# Substitutions in a minibinder against a CheW-like protein

A phenylalanine on one of the target's strands is the landmark of this site, with aliphatic side chains, prolines and a few charged residues around it. The target is a CheW-like domain-containing protein from Pseudomonadota, possibly just one domain of it, and the binder is a 63-residue minibinder with three helices.

Target sequence: MADIQTPEDIISLLQDMERRSKQKAAGLEQQEDMGETWTAIGFRIGEQHYVIPLSDSREVFPLPEQVTPVPKAQSWVFGIVNLRGELLPVFDLNLYLHGKASKVSKRSRVMVINHSDLSTGVLVDEVFGLKHFQQEPGPIASSRPVNLTPYLTGSVFQQDRGWDVFSFHKLINDPRFMNAAA

Starting binder sequence: SEEEREALKDEIQRVLEEIAAIRGSNGLVAIYLRATDEMPRNNLEDALRDLKRRLEYLKRRAQ

Co-folded model of the target and the binder:
């Protein structure tokens, strides 16, 4: 069994999964009547299950041991971590969305948002890896909290479970979230 | 020394402001700056080196 717990190992795994998915899309598998499919990363925050399009995330890695605190910032600023020499601010998404600090565990992950300027990470409770969906997302699920719905773009159903489609793009463009130093 | 630490923080602030001017990431600039209050000198040196590298990259793309 490979010892895959470093950030480079996780990046390599995600890149390898993307390469295999492209080979499947080239018709190497038996799913010829599949229409348009899309690939997402599944993750969990508390009891809630989400997916994001694969392209929304640059990489996923375990929360580092050393986290630099940020004084006088909003509570959901978890801190700054060093990712191979890159300084990355990390936000506690559960705390921002639901007012409950994330419970850090061995399953905790930082998802790096795919952004062209300064990188931003979000702390999530678990990442399930790639999910493939045969249909475009359905409408945003009903009965979601008002604080959450601005960041949702739809819903999907897979493995006897509903998944909310989350947009990191909407999150990082929201001043309520990004003005975290106020 | 404390003077050297403050000089590093000042230089970090100048680099962050140049990055923000190119790409408009004002909220993140403040978060980085406030984190420098919690960084020992060696971490400030690493931070400055990383941010200068990012600034050079952004300047080349802007040309």
């Amino acid at each position: 069994m490979a010892d895959i717990q470093t950030p480079e190992d996780i990046i390599s795994l995600l890149q390898d999964m993307e390469r295999r998915s492209k080979q499947k899309a080239a018709g190497l598998e038996q799913q010829e009547d599949m229409g348009e499919t899309w690939t997402a990363i599944g993750f969990r925050i508390g009891e809630q299950h989400y997916v994001i399009p694969l392209s929304d995330s640059r990489e996923v890695f375990p929360l580092p041991e050393q986290v630099t605190p940020v004084p006088k910032a909003q509570s959901w600023v978890f801190g700054i971590v060093n990712l191979r020499g890159e300084l990355l601010p990390v936000f506690d998404l559960n705390l921002y969305l639901h007012g409950k600090a994330s419970k850090v565990s061995k399953r905790s992950r930082v998802m790096v948002i795919n952004h062209s300027d300064l990188s931003t990470g979000v702390l999530v409770d678990e990442v399930f890896g790639l999910k493939h969906f045969q249909q475009e997302p359905g409408p945003i699920a009903s009965s979601r909290p008002v604080n959450l719905t601005p960041y949702l773009t739809g819903s999907v159903f897979q493995q006897d479970r509903g998944w909310d489609v989350f947009s990191f793009h909407k999150l990082i463009n929201d001043p309520r979230f990004m003005n975290a130093a106020a | 020394s404390e003077e050297e630490r403050e000089a590093l923080k000042d230089e970090i602030q100048r680099v962050l402001e140049e990055i923000a001017a190119i790409r408009g990431s004002n909220g993140l600039v403040a978060i980085y700056l406030r984190a420098t209050d919690e960084m020992p000198r060696n971490n400030l040196e690493d931070a400055l080196r990383d941010l200068k590298r990012r600034l050079e990259y952004l300047k080349r793309r802007a040309q």

Nothing here is measured in a lab: both the structures and the verdict on each substitution come from a prediction model. Each step modifies the working design, meaning the best sequence up to that point.

## Step 1: L28K

L28K, in binder helix 2, is predicted to destabilize the complex. The leucine rests against the target's F91, L118 and M178, a thoroughly nonpolar group. With lysine, the model cannot place the binder reliably, so there are no new contacts to interpret. The likely problem is the cost of stripping water from a charged amine in such greasy surroundings. L28 stays.

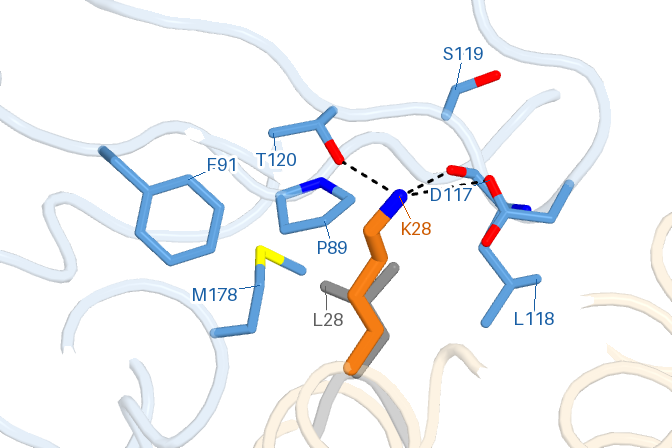
L28K, with the old side chain in gray, the new one in orange and target residues, including F91, L118 and M178, in blue. In every panel, a dashed line is a polar contact in that particular model; the discussion ignores those that don't recur across predictions.

## Step 2: I31T

One turn along helix 2, I31T is predicted to destabilize the complex severely. The isoleucine touches the target's V70, F91 and A180, while the threonine variant has no dependable binding geometry. Threonine keeps the branched shape but is smaller and carries a hydroxyl, so this spot probably needs nonpolar bulk as well. The substitution is dropped.

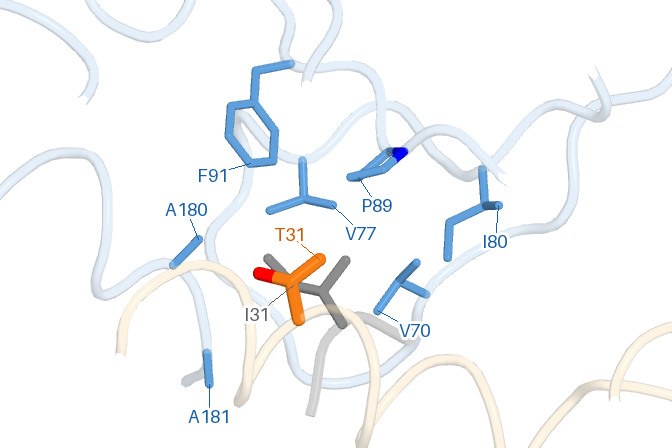
I31T among target residues V70, V77, I80, P89, F91 and A180.

## Step 3: A47V

The complex is predicted to be less stable with A47V, in helix 3. Alanine and valine both contact the target's L87, but the packing shifts elsewhere: binder L28 picks up target P89, and binder I31 loses target F91. The larger side chain may nudge helix 2 out of its seat, and valine is also a poorer helix former. The working design keeps its alanine.

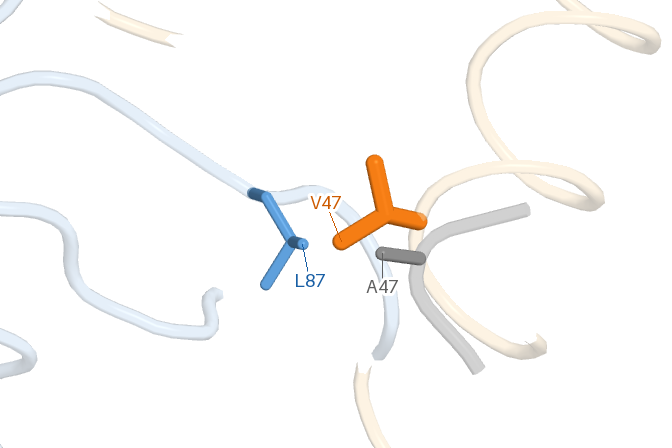
A47V beside the target's L87.

## Step 4: A35R

A35R is predicted to destabilize the complex by a wide margin. This helix 2 alanine lies against the target's I80, and the arginine variant yields no trustworthy docked structure. A space that suits a methyl group plausibly has no room for a long, charged side chain, although this step cannot separate size from charge. A35 is retained.

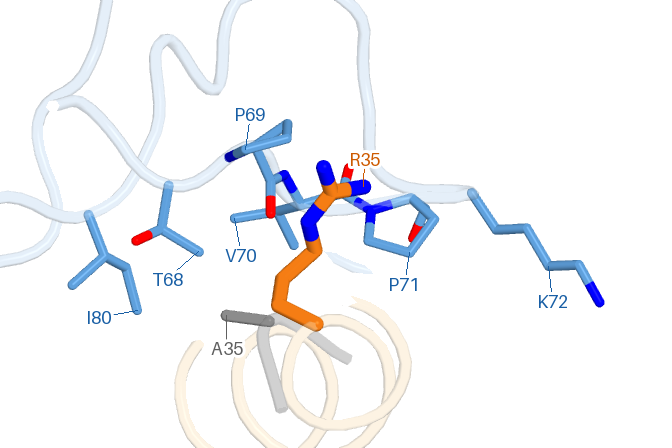
A35R laid onto the earlier design's pose, with target residues T68 through K72 and I80.

## Step 5: R23K

In helix 1, R23K is predicted to destabilize the complex. The arginine lies against the target's D117 and forms a salt bridge with it. Lysine still touches D117, but the bridge is gone. Arginine's longer reach and flat guanidinium group probably meet this carboxylate in a way that positive charge alone does not guarantee. Arginine remains in place.

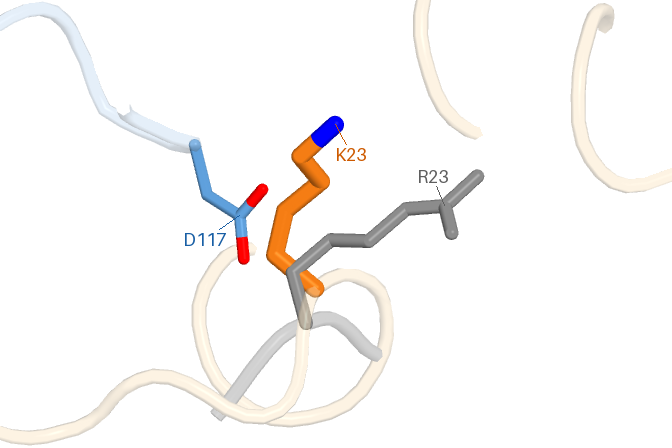
R23K next to the target's D117.

## Step 6: R34E

The prediction for R34E, in helix 2, is a destabilized complex. The arginine contacts the target's P71 and A181 and hydrogen bonds to the backbone of K72 and A181. Glutamate leaves the binder's placement uncertain. It is shorter and cannot donate hydrogen bonds to backbone carbonyls, which may explain the loss. It is not carried forward.

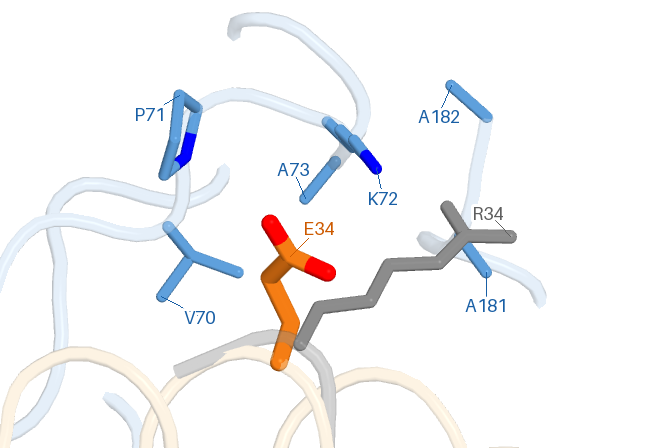
R34E near target residues P71, K72 and A181.

## Step 7: I31K

I31K is predicted to destabilize the complex strongly. Where isoleucine fits against the target's V70, F91 and A180, lysine gives no convincing arrangement of the two chains. A small polar residue and a long charged one have now both fared badly here, which suggests that the shared problem is polarity in a hydrophobic patch. I31 stays.

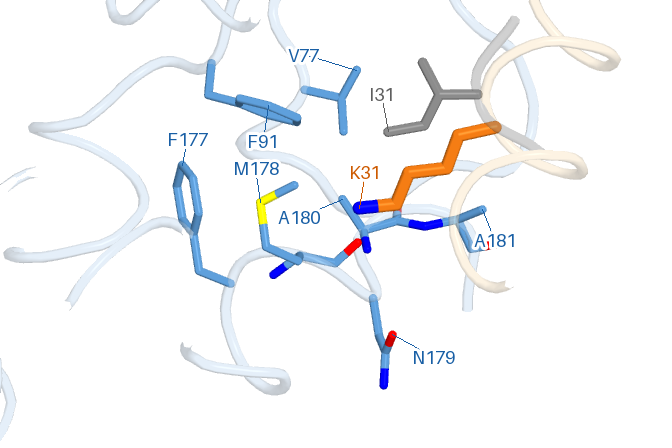
I31K overlaid on the earlier design's pose, with target residues V77, F91, M178 and A180.

## Step 8: R23E

A large destabilization is predicted for R23E. The salt-bridging arginine gives way to a carboxylate that would presumably repel the target's D117, and the model no longer settles on a binding mode. The two substitutions at this position fit a simple reading: losing the bridge hurts, and reversing the charge hurts more. The working design is unchanged.

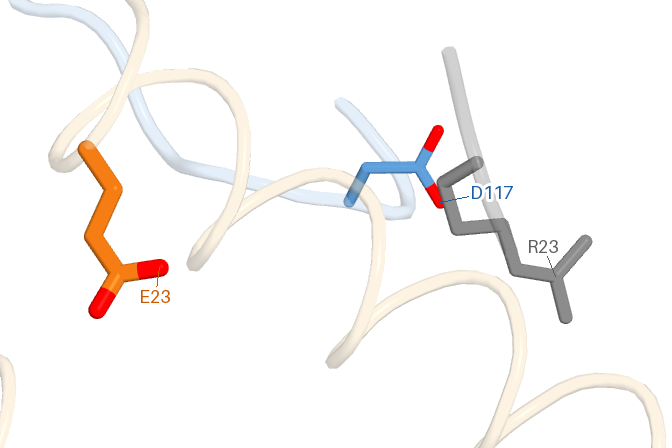
R23E placed on the earlier design's pose, beside target D117.

## Step 9: R34V

R34V is predicted to leave the complex much less stable. Valine has no side-chain donor to replace arginine's hydrogen bonds to the backbone of target K72 and A181, and the variant cannot be positioned with confidence. Since a neutral residue also fails, the R34E result is unlikely to be just about adding negative charge. Both replacements lack arginine's reach and donor groups, and R34 is kept.

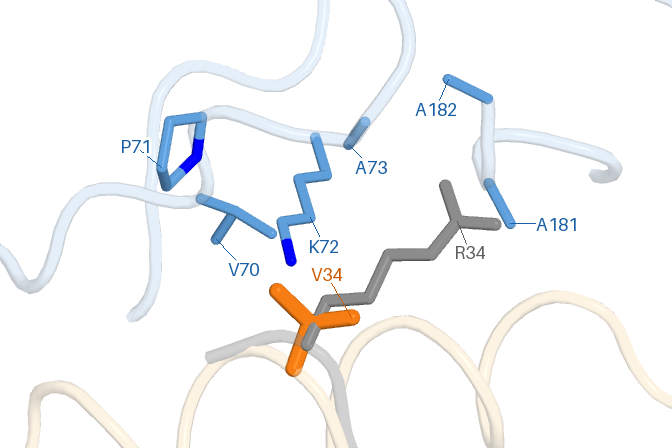
R34V with the target's V70 through A73, A181 and A182.

## Step 10: N43Q

N43Q, in helix 3, is predicted to stabilize the complex. The asparagine has no consistent contact with the target, whereas glutamine, one methylene longer, just grazes the target's T68. So faint a contact hardly explains the gain, and glutamine's greater preference for helices may contribute. N43Q joins the working design.

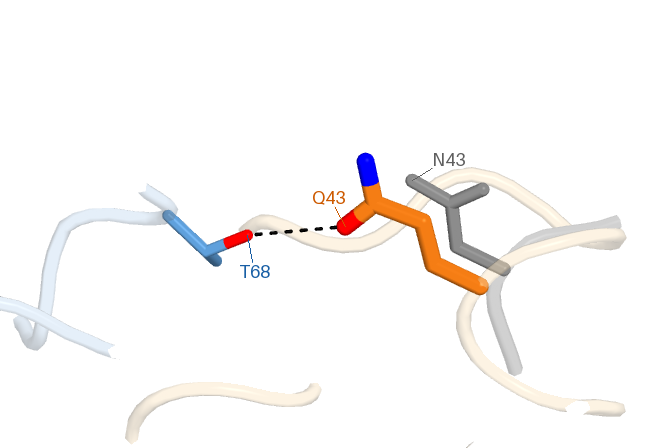
N43Q near the target's T68.

## Step 11: D50Y

Made on top of N43Q, D50Y is predicted to stabilize the complex substantially. In the working design, this helix 3 aspartate sits against the target's E86 and hydrogen bonds to the backbone of L87. Tyrosine gives up that bond and lies against both E86 and L87. A reasonable inference is that it removes an awkward pairing of negative charges while covering more of the strand with its ring.

Other contacts move too: binder I31 trades target A180 for I80, and binder A47 loses target L87, so the benefit may not be entirely local. The working design now carries N43Q+D50Y.

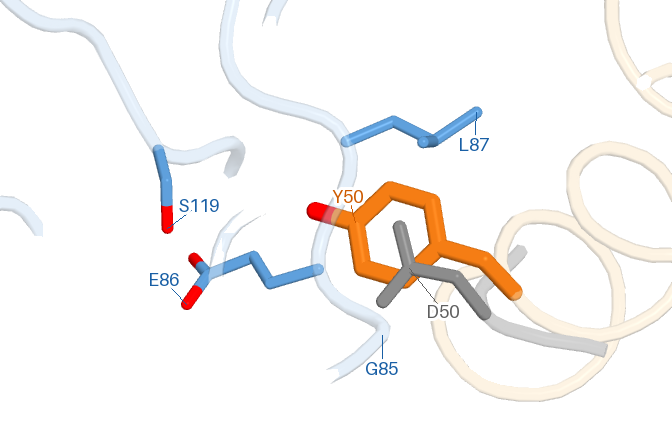
D50Y with target residues G85, E86, L87 and S119.

## Step 12: Y32R

Y32R, in helix 2, is predicted to destabilize the complex sharply. The tyrosine nestles among the target's I80, L87, P89 and L118 and hydrogen bonds to the L87 backbone. Arginine keeps all of this except the I80 contact, and adds a hydrogen bond to the backbone of target S119.

The interface also rearranges. Binder R23 and L28 lose target L118, which binder I19 picks up. R23 gains a hydrogen bond to target S116, and binder I31 slips from target I80 back to A180. The added hydrogen bonds apparently do not pay for disturbed packing and a charge on a nonpolar surface. Y32 is retained.

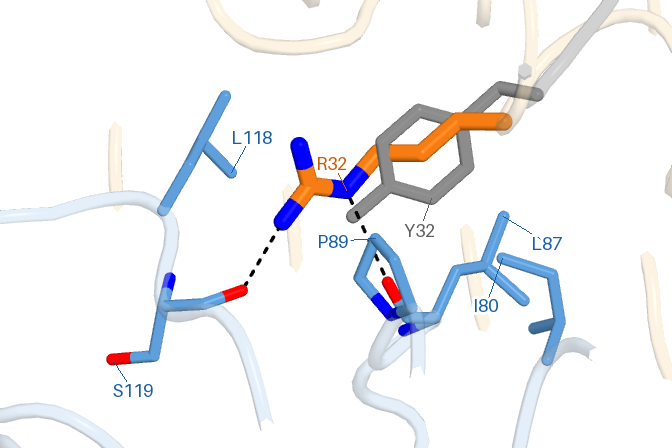
Y32R among the target's I80, L87, P89, L118 and S119.

## Step 13: E38Y

At the end of helix 2, E38Y is predicted to destabilize the complex. Glutamate and tyrosine both lean on the target's P69 and P71, so the ring finds no new partner. Nearby, binder R34 shifts its packing from target K72 to P71. Glutamate might help position that arginine from one helical turn away, but the contacts do not establish a cause. E38 stays.

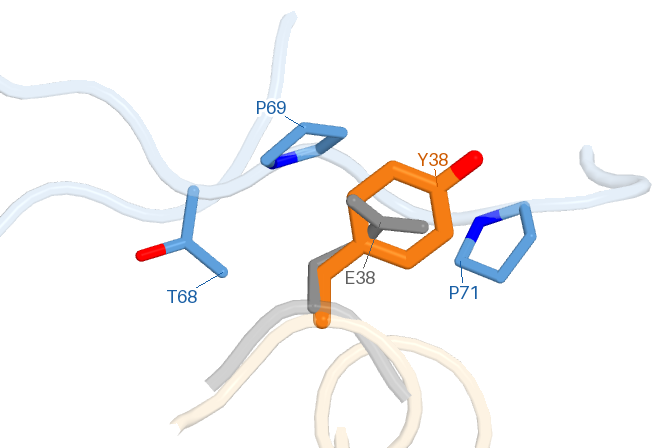
E38Y alongside target residues T68, P69 and P71.

## Step 14: R54K

R54K, in helix 3, leaves the predicted stability essentially unchanged. In the starting design, R54 forms a salt bridge with the target's E86, but in the working design it hydrogen bonds to the backbone of target D117 and touches L118. Lysine does the same, so either long donor seems adequate. With no clear gain, the substitution is not adopted.

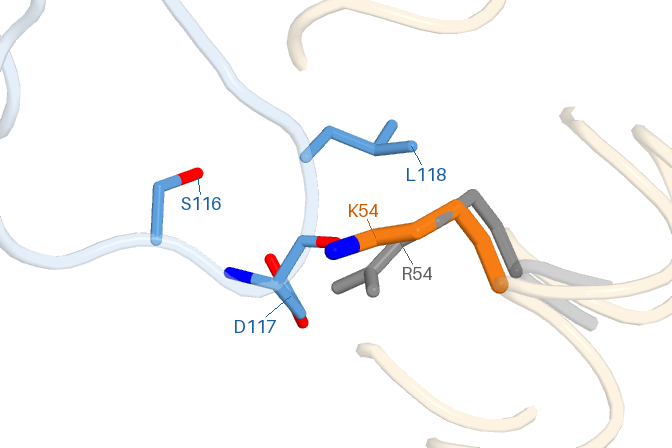
R54K by the target's S116, D117 and L118.

## Step 15: D46S

D46S is predicted neither to stabilize nor to destabilize the complex appreciably. Neither aspartate nor serine keeps up any contact with the target from this helix 3 position, which is consistent with a neutral result. D46 remains.

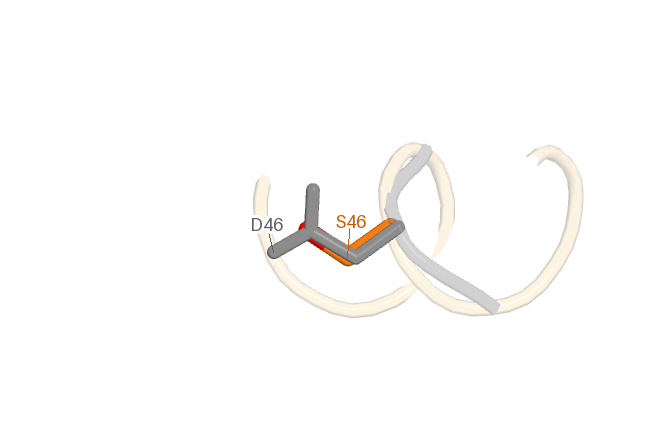
D46S, with no target residue near enough to be drawn.

## The final design

The best design overall is N43Q+D50Y, predicted to form a much more stable complex than the starting binder, with a confidently modelled interface.

Final binder sequence: SEEEREALKDEIQRVLEEIAAIRGSNGLVAIYLRATDEMPRNQLEDALRYLKRRLEYLKRRAQ

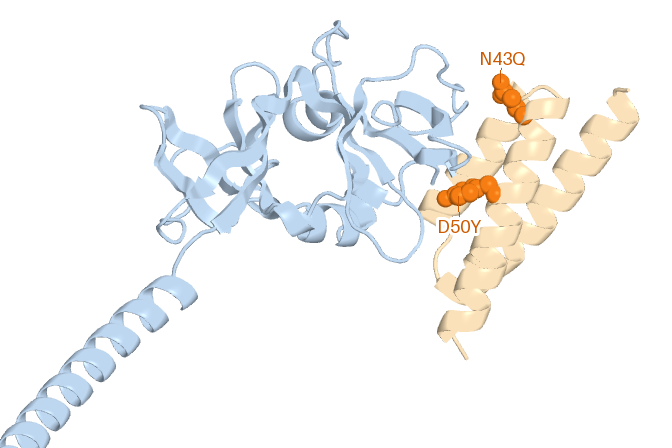
The whole final complex, with the target in pale blue, the binder in pale orange and the N43Q+D50Y side chains as orange spheres.

## What this target wants from a binder

The predictions favor a hydrophobic face on helix 2. Binder L28 covers target F91, L118 and M178, while binder I31 sits among target V70, V77, I80, P89 and F91. Binder Y32 supplies an aromatic ring and a hydrogen bond to the target's L87 backbone, and the small A35 fits against target I80.

Around that core, the predictions favor arginine at binder position 23, for the salt bridge to target D117, and at 34, for hydrogen bonds to the backbone of target K72 and A181. On helix 3, they prefer tyrosine to aspartate at 50, facing target E86 and L87, and glutamine to asparagine at 43. Position 54 accepts arginine or lysine, and 46 accepts aspartate or serine.

The changes to avoid, as modelled, are polar or charged residues on the hydrophobic face, replacements for R23 or R34 (even lysine at 23), and the bulkier valine at 47 or tyrosine at 38.